Interviewer: The target is a Staphylococcus SMI1/KNR4 family protein: MSRNLIDCELIKNKDQYYIVYILQHPTNETIYYLGGLDSDNTKLEMLPNDLKKFYQEIHNGFYFFPGKFMGLQEIKDVNVMSEYDWGVISDLDIHIDFDLHDYIIIFTTGMGGYIIVKTYNDHSNAIVWFDDDEPIYDENIWDILDEWLYLGFTE

The starting nanobody, numbered sequentially along its chain, is: QVQLVESGGGSVQAGGSLRLSCAASGSLSSFFALAWFRQAPGKGREGVAVIHFDKDYADAVKGRFTISQDNAKNTLYLQMNSLKPEDTAMYYCAATTSVMDDDEAMDPSRYNYWGQGTQVTVSS

Predicted starting complex, target first:
């Protein structure tokens, strides 16, 4: 099933600008995506090169509306994973095979799912992780993003 | 053809709590903005809380009221704590598919789906 782009509109939120993409789902539901427009170069060097190009040339963050809880995070909201409280991991007896100091979360589902990438890397190999399960290593981030956006469209 | 139906209103003493619910006949995720408005006797409708790009609150209710949604149940909520006599009003659930800036989200003229309201009365 295909979705049709109906319109694009510029909005301002908290002194930042976004394009709202307005789509019609085959079930006649309206679907919104928000793409951030304001540059923020303070953390871009942390990103894998292909993600850096996306943030620079296309959008600083890309959200599946409503809210900002699901999507590719704006660069200001991206932090190194070691800066988060991950005490729950030790309680769940989950083995992780990556150094939290070297990884960032670039996408969240808002329901405990993440796409994680290594900082300062030419390759954008991703880790897909739900915090109650073992991480899935060595995924292609763009294939995952396409799949997750596609599933959101068909649901 | 989405219908919004509020419930959970009533009378409460100052300092008490109430939780308002707004049941939608369709998917809440199809709206750009969801909001609670209120109208005291002899006054216009004023914005109370909104979910759009972010959650925003009127200054008079910040820290006391919380807006939330449950998309599985197609229900919008307003948790109202530390209620004051000044909170006495008819409370309305509202939604829109119109795209807007954040500073327009408390403007009732931007909303085109409305419930019939539920009364909240806070006595001294």

Designer: All structures and binding effects here are inferred by computation, not observed.

Interviewer: Is the binder's V99R mutant a stronger binder?

Designer: No, it's predicted to be far weaker. V99, in CDR3, nestles against target E9, V20, I22 and Y32, and the mutant has no reliable placement. A long, charged arginine probably fits this largely hydrophobic patch poorly.

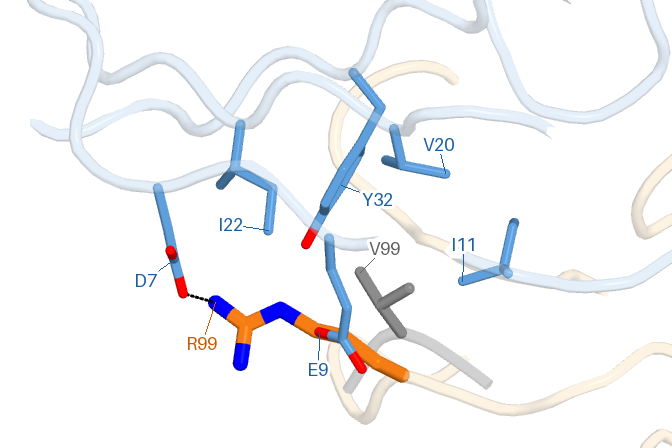
V99R, with the old side chain gray, the new one orange, and target residues including V20, I22 and Y32 blue. Here and below, any dashes link polar atoms that lie close in one sampled model; the text counts only contacts that most of the models share.

Interviewer: Is combining F31W, F32S, F53W and D101Q neutral for binding?

Designer: No, it's computed to be very detrimental, with no dependable docking. In the parent sequence, F32 covers target V20 and Y32, F53 meets target N13, Y18, L34 and K68, and D101 hydrogen-bonds to the target's K12 backbone. Disturbing any of these could be responsible.

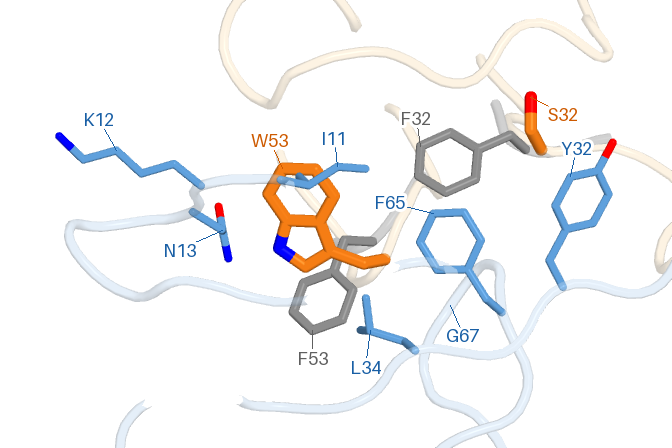
F53W and F32S, with target N13, Y32, L34 and F65.

Interviewer: Would a mutant with F32K, F53R and M100L lose grip?

Designer: Yes, its predicted grip loosens greatly, and its position becomes uncertain. Binder M100 only grazes target I11, so I suspect the positive charges replacing two packed rings, though neither is tested alone.

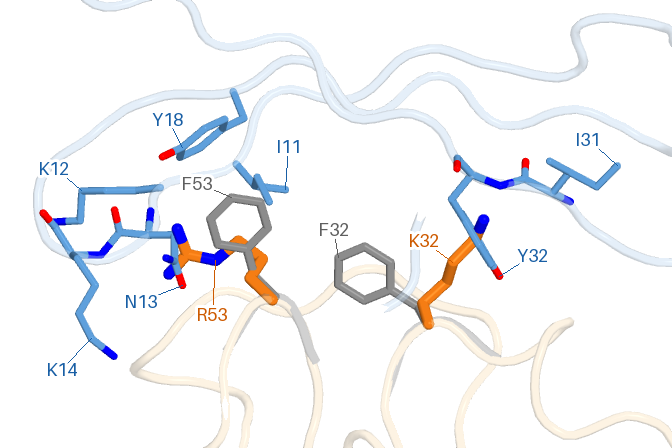
F53R and F32K laid onto the earlier design's pose, with target N13, Y18 and Y32.

Interviewer: Help me understand how S27N affects recognition of the target.

Designer: Modelled recognition looks essentially the same, so the parent sequence stays. In CDR1, serine hardly reaches target E29, while the longer asparagine rests against it and forms a hydrogen bond. That bond may merely replace one with water.

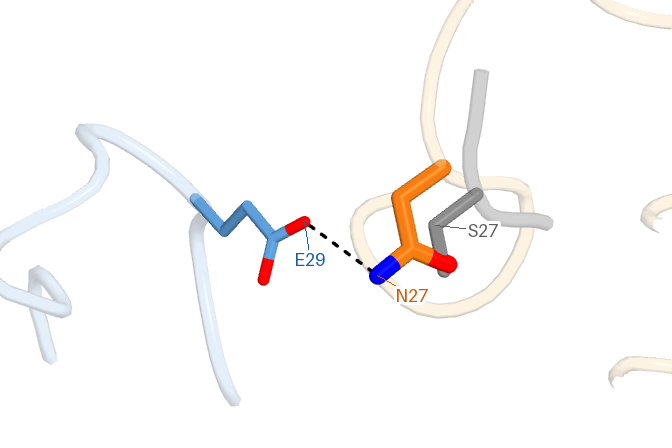
S27N beside target E29.

Interviewer: Tell me plainly whether S29T, F53Y and D101Y together help or harm binding.

Designer: They harm it badly in the prediction, leaving no convincing complex. Binder S29 only brushes target T30. Likelier causes are the hydroxyl added to the packed F53 ring, or a bulky tyrosine replacing the aspartate that bonds to target K12.

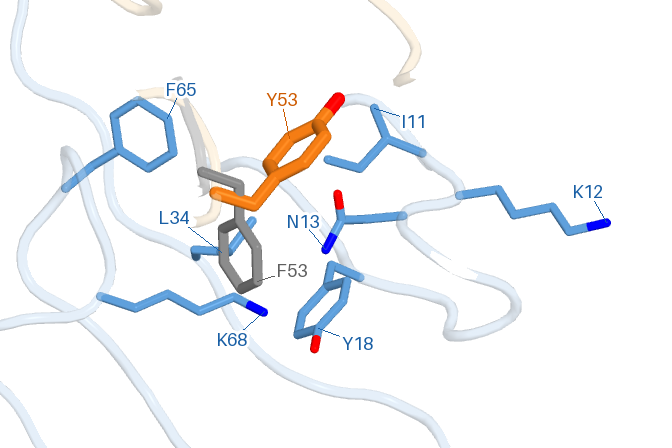
F53Y, with target N13, Y18, L34 and K68.

Interviewer: What would you expect F32P to do to binding strength?

Designer: Probably strengthen it, by the prediction, and this becomes the parent sequence. The CDR1 proline keeps target Y32 and trades V20 for F65. Binder H52 also gains target F65, while binder S30 and F53 bond to the backbones of target T30 and K68, respectively. The binder loses D54's salt bridge to target K14 and T97's bond to target Y32. A smaller residue may let the loops settle differently.

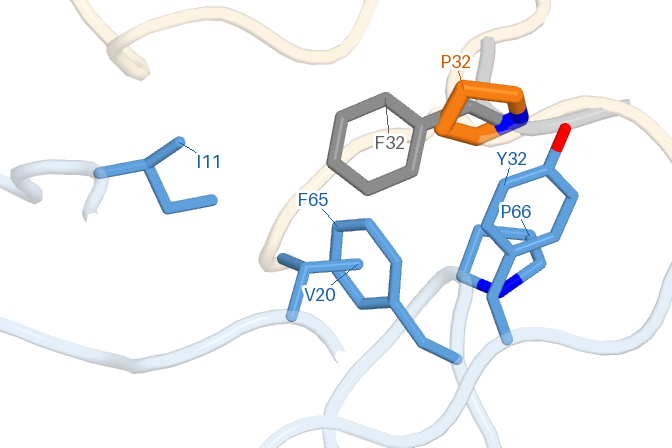
F32P, with target V20, Y32 and F65.

Interviewer: Does adding F31W, M100F and D101Y make a stronger binder?

Designer: No, a much weaker one is predicted, with no settled binding position. Binder F31 and M100 make only glancing contacts, whereas D101 holds the target's K12 backbone. Losing that bond, or accommodating three larger side chains, could explain it.

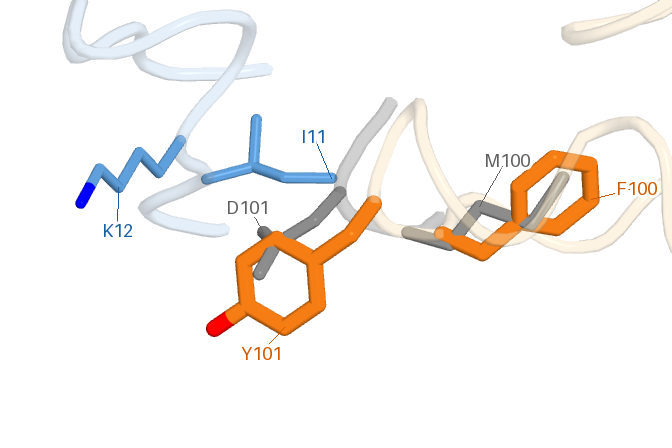
D101Y and M100F, with target I11 and K12.

Interviewer: Is H52F a neutral swap?

Designer: No, it's predicted to be detrimental. Both residues at this CDR2 position lie against target F65 and share a backbone hydrogen bond with target G67. The mutant even gains contacts elsewhere, so the contacts don't explain the decline.

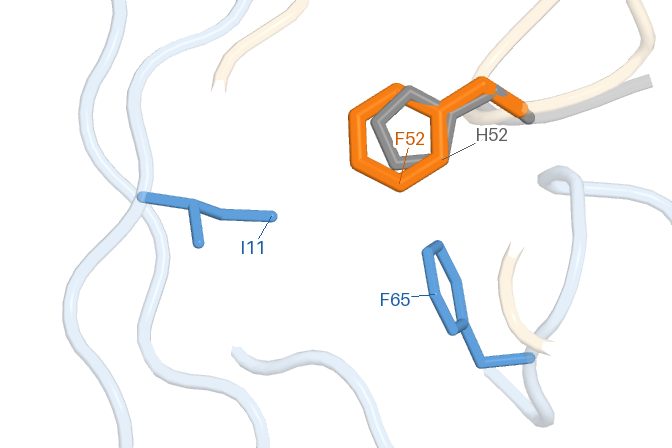
H52F, with target I11 and F65.

Interviewer: Would an H52G mutant lose grip?

Designer: Yes, its modelled grip loosens sharply. The backbone bond to target G67 survives, but glycine has no side chain to lay against target F65. Binder V99 also loses target I11, and D101 lets go of target K12. Despite some gains elsewhere, this suggests histidine helps seat the wider interface.

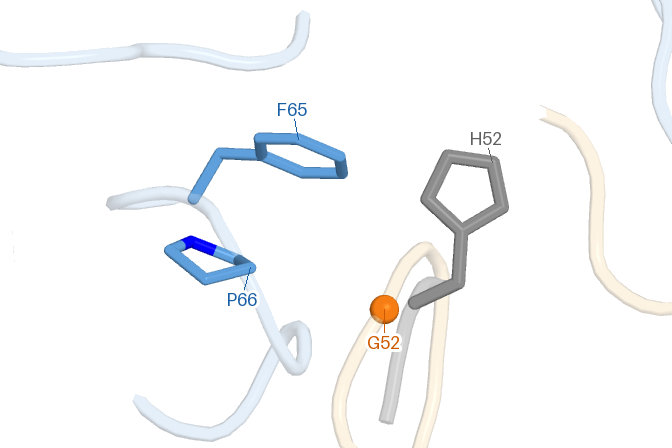
H52G, with target F65 and P66.

Interviewer: How do S29T, F31N, D101Y and D102N together affect recognition?

Designer: Predicted recognition suffers greatly. The two CDR1 positions remain marginal contacts. In CDR3, Y101 leans on target I11 instead of bonding to K12, and N102 loses the backbone pairing with that same lysine. Binder V99 loses target E9 and I11 too, so the loop seems to slip from its strand.

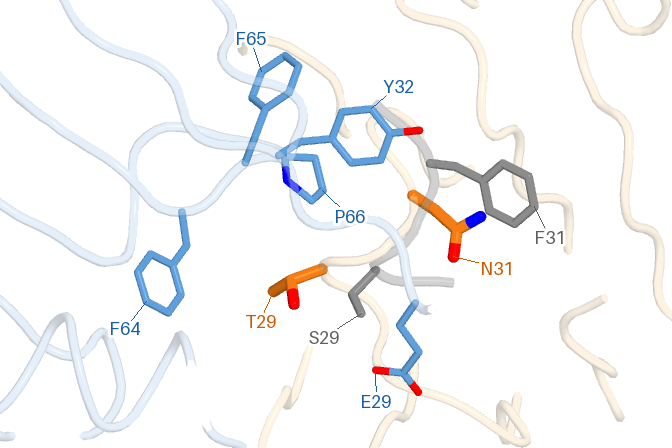
S29T and F31N, with target Y32, F64, F65 and P66.

Interviewer: Plainly, do P32F, H52G and M100I help or harm?

Designer: They harm predicted binding. Restoring binder F32 recovers target V20, but positions 32 and 52 both give up target F65, and I100 makes no lasting contact. Uncovering that target ring is a plausible cost. The parent sequence still carries only F32P.

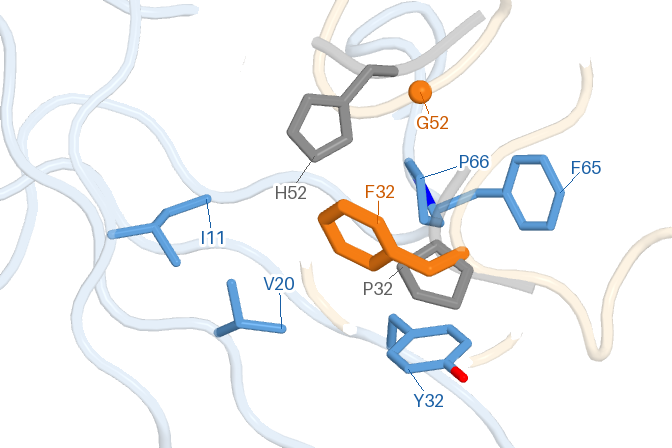
P32F and H52G, with target V20, Y32 and F65.

Interviewer: What would you expect from S30F, F53I and D102S?

Designer: Stronger binding is expected, and all three enter the parent sequence. F30 trades a bond to the target's T30 backbone for contact with E29. I53 loses its backbone bond to target K68 but packs against it and F65, while keeping target I11, N13, Y18 and L34. S102 retains the backbone pairing with target K12 and adds a bond to N13. Binder D54 gains a hydrogen bond to target N13 and a salt bridge to K68. Branched isoleucine may suit this partly hydrophobic site, but the credit can't be divided.

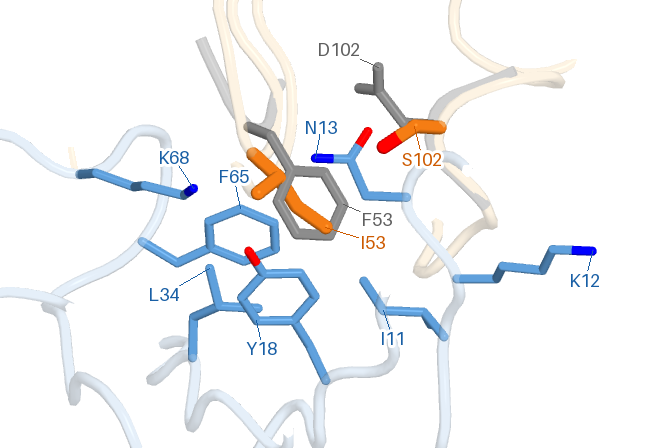
F53I and D102S, with target K12, N13, Y18, L34 and F65.

Interviewer: Is the mutant with F30W, F31K, P32A and D101L stronger?

Designer: No, it's computed to be far weaker and can't be placed with confidence. Alanine offers less surface than proline to target Y32 and F65, and leucine's side chain cannot reproduce D101's hydrogen bond to target K12. Either might contribute.

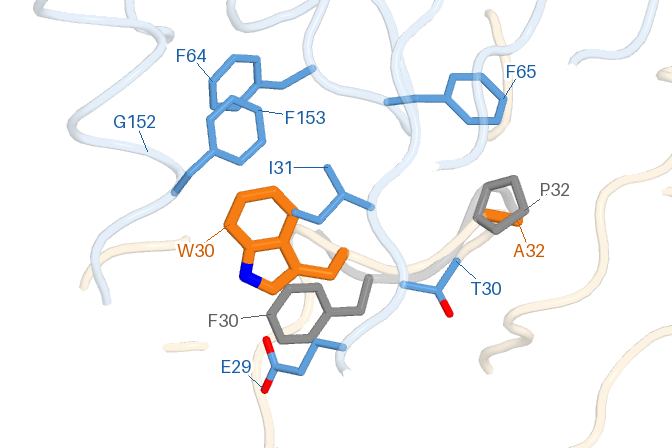
F30W and P32A, with target E29, T30, F64 and F65.

Interviewer: Are F30N, D56E and S102D neutral together?

Designer: Yes, neutral in the prediction, so the parent sequence stands. Binder E56 and D54 gain salt bridges to target K14, and D102 bonds to its backbone. However, N30 only skims target E29, where phenylalanine packed, and binder T97 loses a bond to target Y32. The gains and losses may cancel.

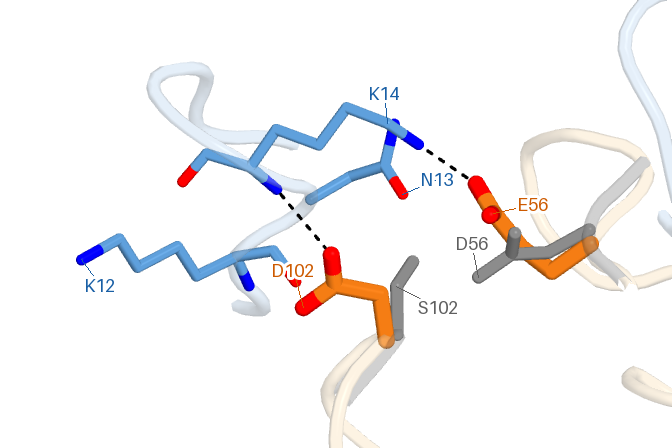
S102D and D56E, with target K12, N13 and K14.

Interviewer: Would S29Y, F30N, P32V and S102D loosen the grip?

Designer: No, the predicted grip tightens, and all four are carried forward. Where serine made little contact, binder Y29 spreads over target F64, F65, P66 and M70, a hydrophobic surface suited to a ring. N30 hydrogen-bonds to target E29 and the T30 backbone. V32 keeps target Y32 and F65, and D102 stays paired with target K12. Since F30N and S102D also appear in the previous, neutral mutant, tyrosine is a tempting explanation, but it isn't isolated.

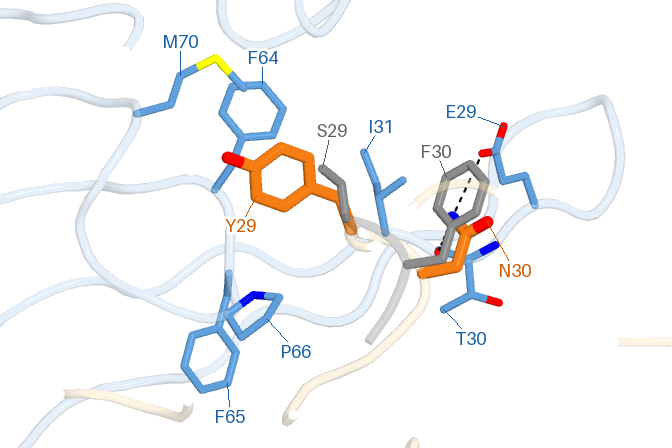
S29Y and F30N, with target E29, T30, F64, F65, P66 and M70.

Interviewer: What happens to recognition with Y29L, I53V and K55R?

Designer: It looks much the same in the model, and the parent sequence is kept. L29 retains only target F64 from the tyrosine's patch, V53 exchanges target I11 for K68, and R55 rests on target F69 as lysine did. New links from binder D54 and D102 to target K14 may offset the reduced packing.

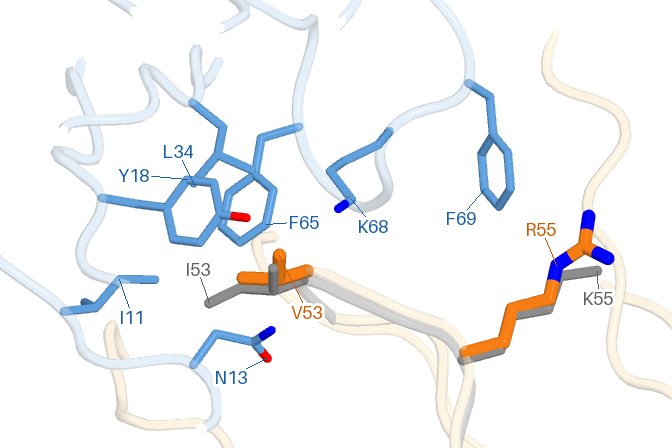
I53V and K55R, with target Y18, L34, K68 and F69.

Interviewer: Do Y29S, I53M and D103E help or harm?

Designer: They harm predicted binding. Serine gives up the ring's packing on target F64, F65, P66 and M70. M53 keeps isoleucine's partners and adds target K68, while E103 just reaches target K12, where aspartate had no stable contact. Lost hydrophobic cover at binder position 29 seems the likeliest cause, though the swaps come together.

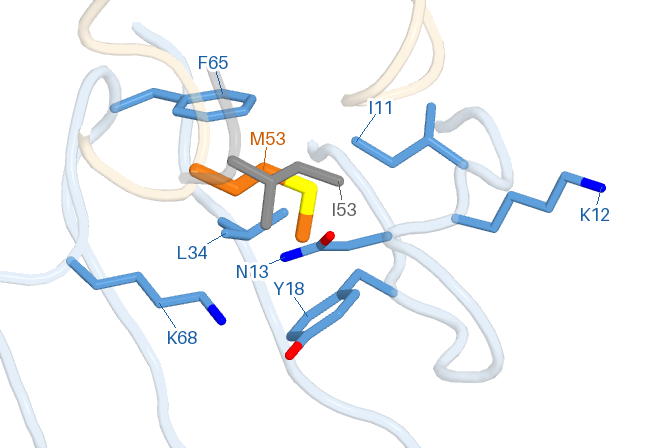
I53M, with target I11, Y18, L34, F65 and K68.

Interviewer: Which design comes out best overall?

Designer: The one carrying S29Y, S30N, F32V and F53I relative to the start. It's predicted to bind far better than the starting nanobody, with a confidently modelled interface: QVQLVESGGGSVQAGGSLRLSCAASGSLYNFVALAWFRQAPGKGREGVAVIHIDKDYADAVKGRFTISQDNAKNTLYLQMNSLKPEDTAMYYCAATTSVMDDDEAMDPSRYNYWGQGTQVTVSS

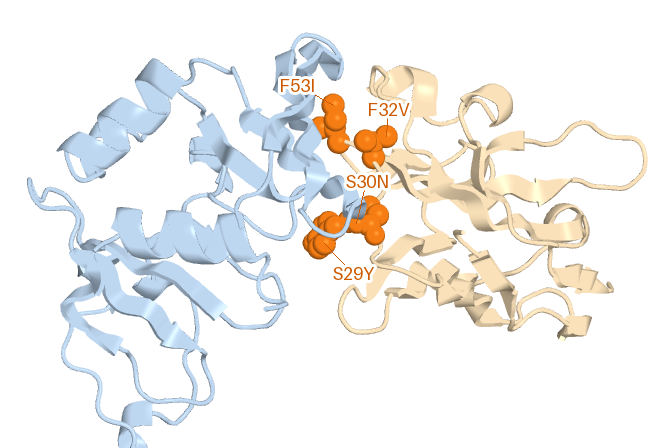
The final complex, with the target pale blue, the binder pale orange and side chains that differ from the start as orange spheres.

Interviewer: What does this target want from a binder?

Designer: The predictions favor hydrophobic cover around target F65. In CDR1, that means tyrosine or perhaps leucine at 29, and compact proline or valine at 32, with asparagine at 30 able to bond to target E29. In CDR2, they favor histidine at 52 and a branched aliphatic residue at 53, beside D54, which engages target N13 and K68.

In CDR3, they favor valine at 99 against target V20, aspartate at 101, and aspartate or serine at 102, preserving the bonds to the target's K12 backbone. Many of these preferences rest on combined swaps.

They argue against arginine at 99 and glycine or phenylalanine at 52. Every mutant replacing binder D101 also fares far worse, although always alongside other swaps. Extra hydrogen bonds or salt bridges to target E29 or K14 don't reliably improve predicted binding.